# Reshaping a minibinder against a diguanylate cyclase

The target is a diguanylate cyclase from Pseudomonadota, possibly a single domain of the protein, and the binder is a 90-residue miniprotein.

Target sequence: MNEITRANRQQYTVVVAMIDIDHFKKVNDTYGHAVGDVVIASVATLLRQRLRQTDIIGRYGGEEFLVVLPYCEAEDGWKKLENIREYFSRLRFRQGDIEFACTLSAGMVCSADVLDEERERLLVTADEALYRAKRGGRNQVCQ

Starting design: MRRRRLSEEEERRRRRRELVEELLLDLLEIMAKRGIKLLSHDFVVEDGIDPDNFVIDENGKIVANLRARLDKFEISSEEFLDRFKRFRRR

Predicted complex (target, then binder):
């Protein structure tokens, strides 16, 4: 039952998301690279804890992450990313007596939401959505 | 199955899985070309706490520490892709 139900319910789609830590250069400039590394590690930890073992978590550009969610519908991908974003926004980072908060932005795309001939551009589309999230005020997930 | 031919539904599911796997291979090849590092399944948050640098959730619970070393738990996308291709050929 569960295997058949899972196969029948799960769409044969992939969600791709690009994630960037908001204002990360300012974090490094203000608090130093050791604190910046804590922020990066916090994102990686949160992603590993909230995503499935079958999900792929990649890191590039220091503060940028790429996630690939196989067999994931757009709605489920959105909910996962929004949950991660919200939880991260509530963390407090401490250096000595100073506390600060940090946020992240994400752009996502689902393979079902692009034309078949454009599936090869999933990373580009997710990156374009991330750009919209950042232009739209950051601390948000865009499709 | 007593009949060796796949049902129409089984064949459709197999083709759909193959499309997903082809897409994943394409994505992994792009990631490998860009030098993207993947987080291994062994990445965990350590119990130890750096008293000067830590993360507190909204309830005051400490939820991260600096002793998590990302570089020790990352593998290259190229290495992951090689493992993925070998597994599929078996």
């Amino acid at each position: 039952m569960n295997e058949i139900t899972r196969a029948n319910r799960q769409q044969y789609t992939v969600v791709v998301a690009m994630i960037d830590i908001d204002h990360f250069k300012k974090v490094n400039d203000t608090y130093g690279h050791a604190v910046g590394d804590v922020v990066i590690a916090s994102v990686a930890t949160l992603l590993r804890q909230r995503l499935r073992q079958t999900d792929i978590i990649g890191r590039y550009g220091g503060e940028e992450f790429l996630v690939v969610l196989p067999y994931c519908e757009a709605e489920d991908g959105w909910k996962k990313l929004e949950n991660i974003r919200e939880y991260f926004s509530r963390l407090r980072f401490r250096q000595g007596d100073i506390e600060f908060a940090c946020t992240l932005s994400a752009g996502m795309v689902c393979s079902a939401d692009v034309l078949d001939e454009e599936r090869e551009r999933l990373l580009v589309t997710a990156d374009e959505a991330l750009y919209r999230a950042k232009r739209g005020g950051r601390n948000q997930v865009c499709q | 199955m007593r009949r060796r031919r796949l049902s129409e539904e089984e064949e459709r599911r197999r083709r759909r899985r193959e499309l997903v796997e082809e897409l994943l291979l394409d994505l992994l090849e792009i990631m490998a070309k860009r030098g993207i590092k993947l987080l291994s399944h062994d990445f965990v948050v350590e119990d130890g706490i750096d008293p000067d640098n830590f993360v507190i959730d909204e309830n005051g619970k400490i939820v991260a520490n600096l002793r998590a070393r990302l570089d020790k738990f990352e593998i290259s996308s190229e290495e992951f892709l090689d493992r993925f291709k070998r597994f599929r050929r078996r």

The binder's first helix lays L23, L24, L27 and M31 across a hydrophobic patch formed by target V14, V16, L66, P70, L122 and L123. Its first strand pairs through the backbone with target I57 and R59, and its second with target R92 and R94. Binder F43 and L70 rest against the target helix bearing A44, while binder E58 and E74 form salt bridges with target R90 and R59, respectively.

All structures here are models, so every effect on binding is computed rather than measured.

## Round 1: V45I

Next to the starting design, the V45I variant is predicted to bind equally well. This loop residue leans against target T45 as either valine or isoleucine, and the extra methyl group finds no new partner.

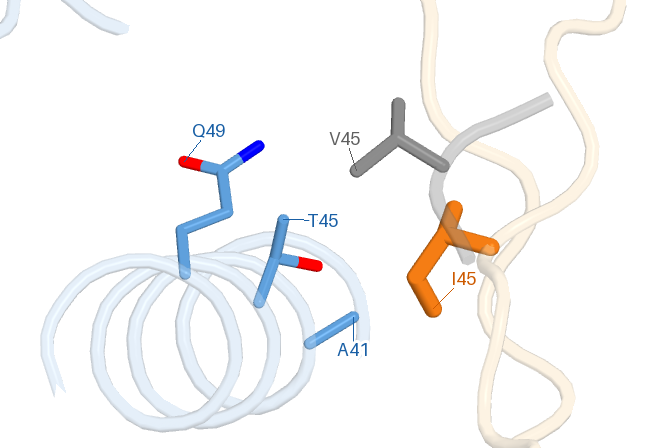
V45I near target A41, T45 and Q49, with the old side chain gray, the new one orange and target residues blue. Here and below, any dashes link polar atoms that lie close in one sampled model; only those that persist from model to model count as bonds in the text.

## Round 2: F54Y

Predicted affinity following F54Y is essentially unchanged. Either ring, on the binder's second strand, lies against target R94, and the backbone hydrogen bond to that residue persists. Elsewhere, binder L70 loses touch with target R59. The starting design remains the reference.

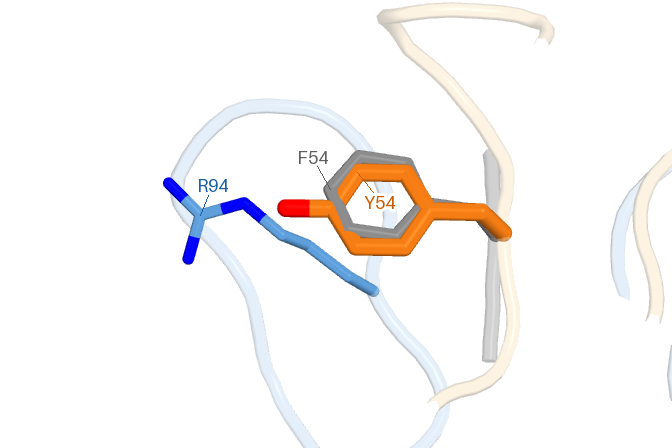
F54Y beside target R94.

## Round 3: L23H/L39N/D52E

With L23H/L39N/D52E, the binder is expected to grip the target far worse, and it can no longer be placed reliably. Previously, L23 sat against target V14 and L122, L39 against target A44 and I57, and D52 made a backbone bond to target G96. Putting polar groups into hydrophobic sites is a plausible cause, but without a trustworthy pose the blame cannot be assigned.

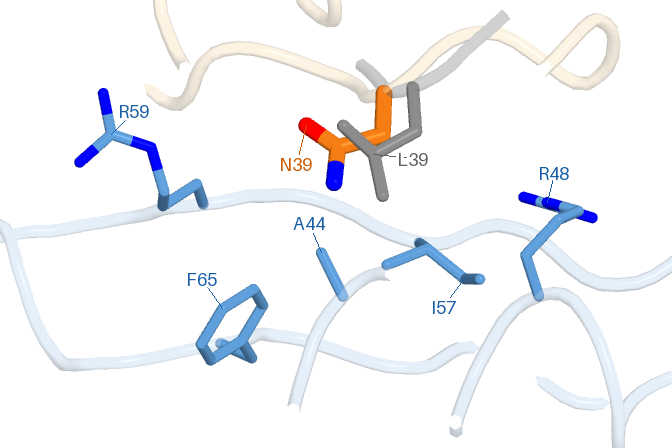
L39N with target A44, R48, I57, R59 and F65.

## Round 4: L38I/F54Y/V55A

Variant L38I/F54Y/V55A behaves as an improved binder in the modelling. I38, on the first strand, keeps leucine's contact with target I56. Y54 adds a hydrogen bond to target R94, while the smaller A55 gives up target L91 but holds F93. Nearby, binder N53 now reaches target A34 and V35, and binder D57 hydrogen-bonds to target Y87.

Perhaps the second strand settles differently. F54Y alone made no difference, but the gain cannot be credited to any one mutation. All three are carried forward.

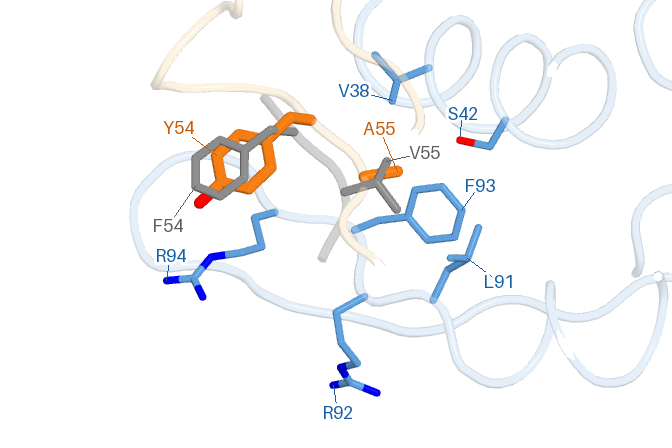
V55A and F54Y among target V38, S42, L91, R92, F93 and R94.

## Round 5: L23I

Next to the best design so far, the L23I variant is predicted to bind about as well. Isoleucine in the first helix keeps target V14 and R119 but loses L122. Binder L27 picks up target V68, while binder L24 and R13 release target V14 and Y12, respectively. The patch seems to accommodate a differently branched hydrophobe, with no net benefit, so leucine stays.

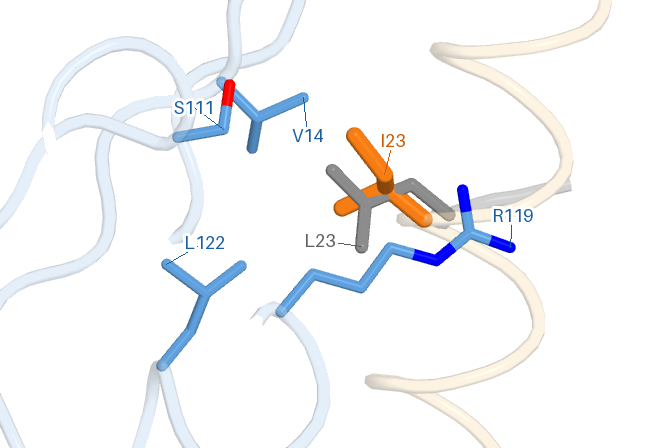
L23I with target V14, S111, R119 and L122.

## Round 6: Y54T

Computed affinity following Y54T comes out about the same. Threonine gives up tyrosine's packing and extra hydrogen bond with target R94 but preserves the backbone pairing. Binder N53 leaves target A34 and V35 to make its own backbone bond with R94. This suggests that strand pairing matters more here than the ring does. Tyrosine is retained.

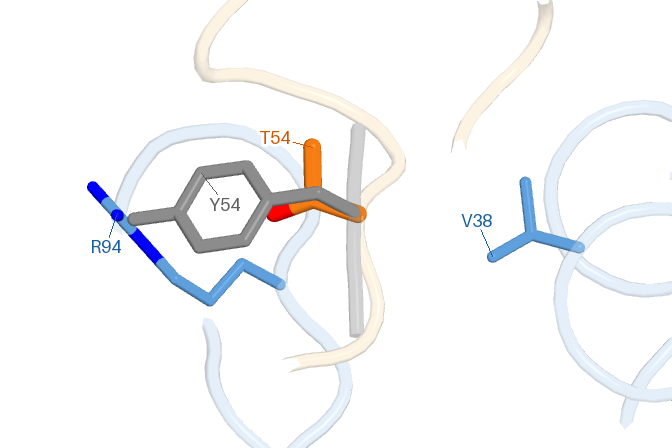
Y54T with target V38 and R94.

## Round 7: R34L/L39T/L70P

With R34L/L39T/L70P, the binder's predicted grip is worse. Position 34, in the first helix, is marginal to the interface before and after. T39 keeps the pairing with target I57 and touches R48, but loses the backbone hydrogen bond to R48. P70 retains target I40 and exchanges A44 and R59 for A41, and binder F43 loses target A44 and R48.

Poorer coverage around target A44 may explain the decline, though the mutations are not separated. The set is dropped.

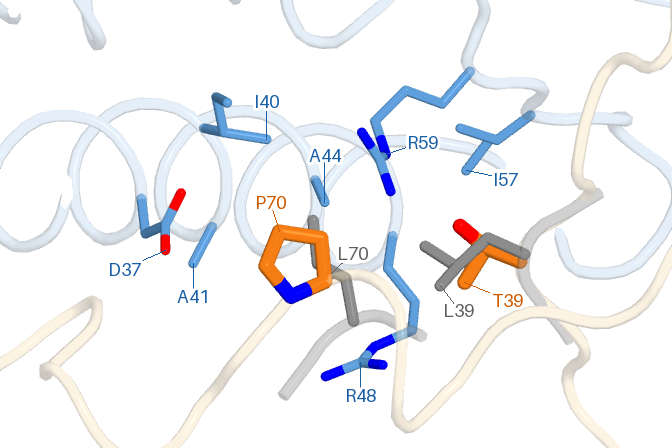
L70P and L39T with target D37, I40, A41, A44, R48, I57 and R59.

## Round 8: H41N

Variant H41N is modelled as equivalent to the best design so far. Like histidine, asparagine in this loop lies against target Q53 and hydrogen-bonds to its backbone. It also bonds to target R48, but an added polar contact need not pay, since it competes with water. Histidine stays.

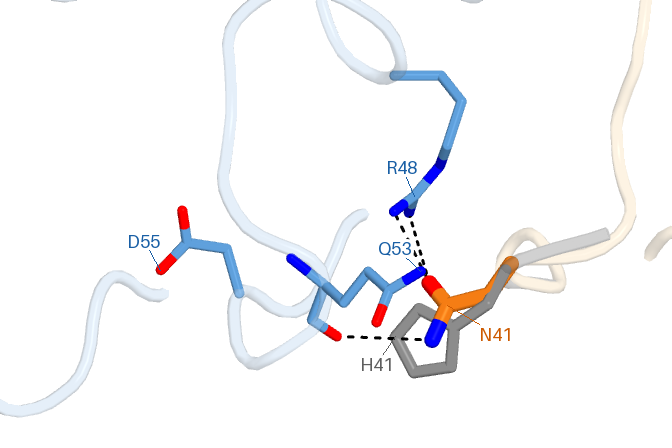
H41N beside target R48, Q53 and D55.

## Round 9: N53A

Next to the best design so far, the N53A variant is predicted to bind better. Asparagine, on the second strand, hydrogen-bonded to the backbone of target A34 and rested on V35; alanine only grazes target V35, V38 and R94. Binder V63 gains target L46, while binder F43 loses target R48 and binder D52 loses its backbone bond to target G96.

The contacts do not readily explain the gain. Possibly an amide beside these valines costs more to desolvate than its bond returns. N53A is carried forward.

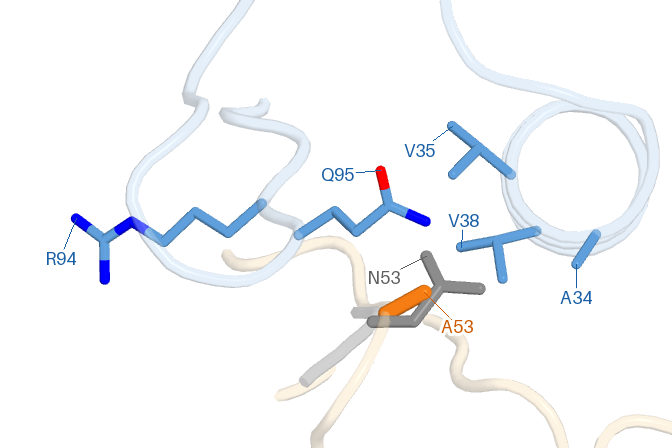
N53A with target A34, V35, V38, R94 and Q95.

## Round 10: R16E/L23I/D52S

Predicted affinity following R16E/L23I/D52S is effectively unchanged. Position 16 in the first helix still touches target Y12 despite the charge reversal, which suggests that this contact does not depend on charge. I23 again loses target L122 as binder L27 gains target V68. Loop position 52 merely skims target R94, Q95 and G96 with either side chain. None of these is kept.

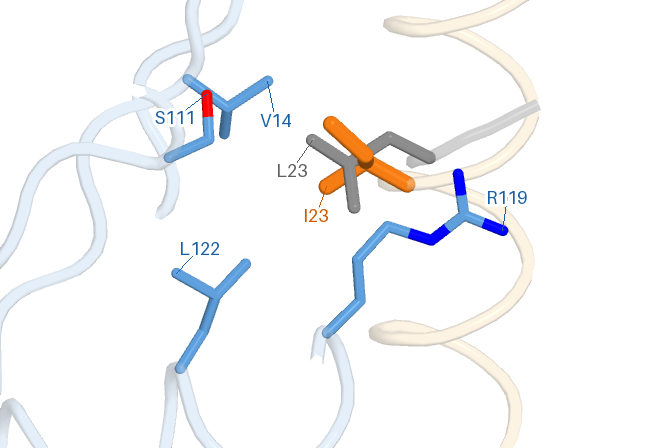
L23I near target V14, S111, R119 and L122.

## Round 11: V63I

With V63I, the binder is expected to grip about the same. Both residues, on the third strand, nestle among target S42, T45, L46 and L91 and make a backbone hydrogen bond to T45. The site apparently has room for isoleucine without rewarding it, and valine remains.

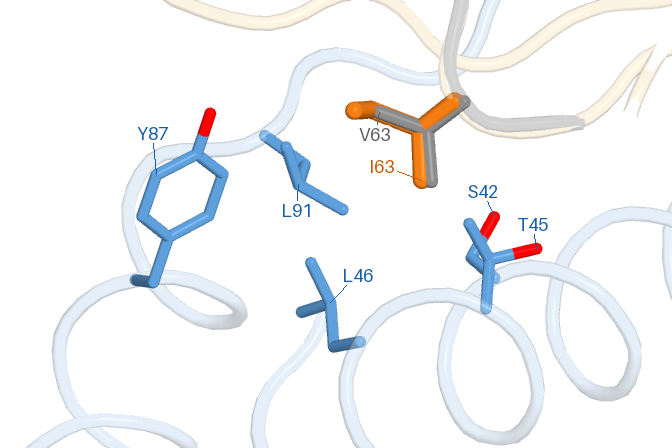
V63I among target S42, T45, L46, Y87 and L91.

## Round 12: H41P/V45I/D57T

Variant H41P/V45I/D57T behaves as a compromised binder in the prediction and is set aside. Proline largely withdraws from target R48 and Q53, where histidine rested. T57, in the loop after the second strand, still touches target Y87 but lacks aspartate's hydrogen bond. I45 makes firmer contact with target T45, yet binder V63 loses its packing against target S42, T45 and L46.

V45I was neutral in the starting design, so suspicion falls more on the other two mutations, without distinguishing them.

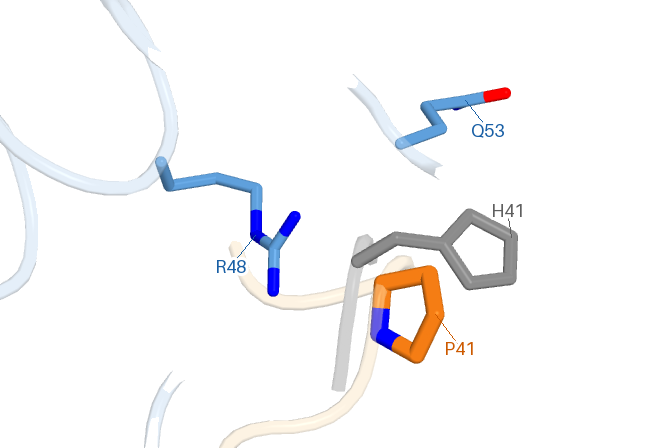
H41P beside target R48 and Q53.

## Round 13: R16D/V20A/M31I

Next to the best design so far, the R16D/V20A/M31I variant is predicted to bind worse. These first-helix positions all keep their partners: target Y12 for D16, Y12 and Y71 for A20, and L66 for I31. The contacts therefore leave the loss unexplained. Alanine may cover the tyrosines less fully, and aspartate and isoleucine are poorer helix formers than the residues they replace. The set is not kept.

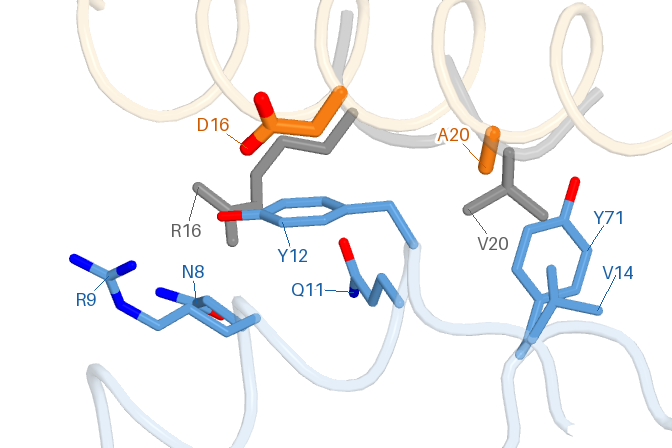
V20A and R16D with target N8, R9, Q11, Y12, V14 and Y71.

## Round 14: K37R

Modelled affinity following K37R stays level. This first-strand residue meets target R59 through a backbone hydrogen bond, which either basic side chain can support. Binder R34 gains contact with target L123, to no evident advantage, and lysine stays.

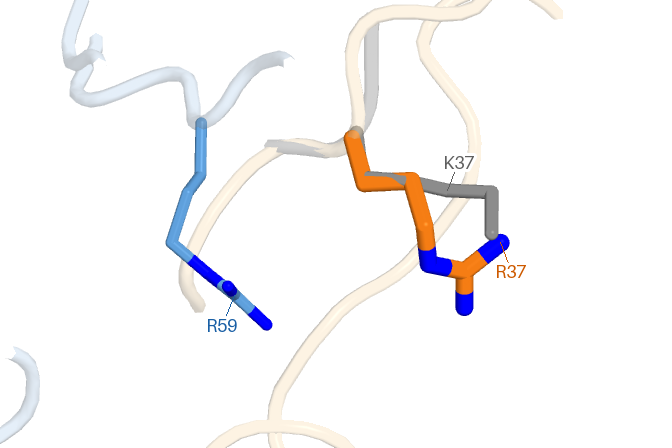
K37R beside target R59.

## Round 15: R13Q/L24F/L39M

With R13Q/L24F/L39M, the computed grip is worse. Q13, in the first helix, mostly lets go of target Y12. Farther along, F24 keeps target P70 but trades V14 for I56 and V68. M39 preserves leucine's contacts with target A44 and I57 and adds R48.

Touching more of the target is not necessarily fitting it better. The bulky ring or the flexible methionine could carry a cost, as could the lost Y12 contact. These mutations are discarded.

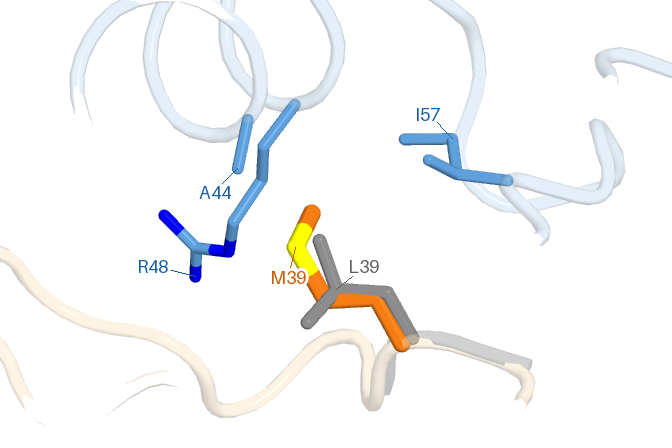
L39M with target A44, R48 and I57.

## Round 16: L19R

Variant L19R is predicted to be on a par with the best design so far. Neither side chain at this first-helix position makes lasting contact with the target, which probably explains why so large a chemical change passes unnoticed. It is not adopted.

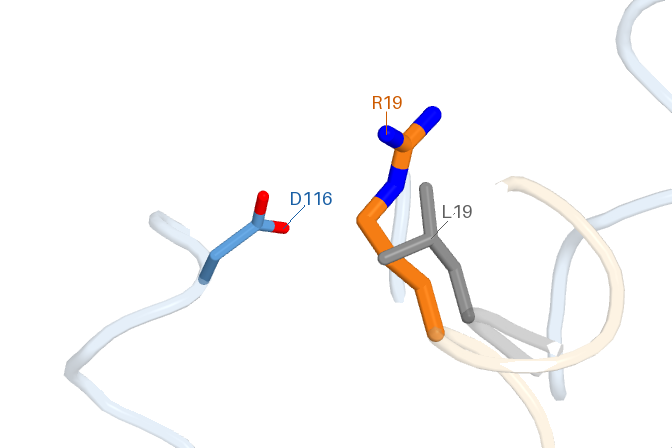
L19R with target D116.

## The resulting design

The best design overall comes from round 9 and carries L38I/N53A/F54Y/V55A. It is predicted to bind far better than the start, with a confidently modelled interface.

Final design: MRRRRLSEEEERRRRRRELVEELLLDLLEIMAKRGIKILSHDFVVEDGIDPDAYAIDENGKIVANLRARLDKFEISSEEFLDRFKRFRRR

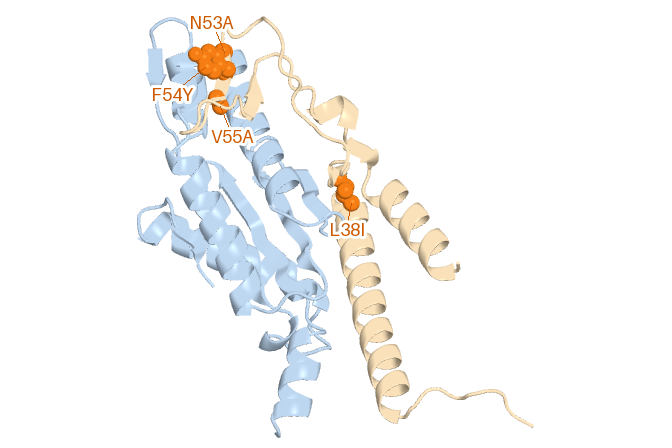
The final complex, with the target pale blue, the binder pale orange and side chains that differ from the start as orange spheres.

## What this target wants

The predictions favor a binder that pairs with both target strand edges: binder K37 and L39 with target R59 and I57, and binder Y54 and I56 with target R94 and R92. Side chains have some latitude here, with lysine or arginine at 37 and phenylalanine, tyrosine or threonine at 54. Alanine at 53 is the only mutation shown to help on its own; isoleucine at 38 and alanine at 55 are supported only as part of a set with Y54.

Around that pairing, the models favor hydrophobic coverage. Binder V20, L23, L24, L27 and M31 cover the face running from target Y12 to L66 and L122. Binder L39, F43 and L70 surround target A44, and valine or isoleucine at 63 sits against target L46 and L91. At the polar rim, the best design keeps binder H41 against target Q53, D57 bonded to target Y87, and E58 and E74 paired with target R90 and R59.

The predictions argue against polar residues at 23 or 39, proline at 41 or 70, shrinking V20 and enlarging L24. Methionine at 39 and threonine at 57 are also suspect. All of these cautions come from combined mutations, so each is provisional.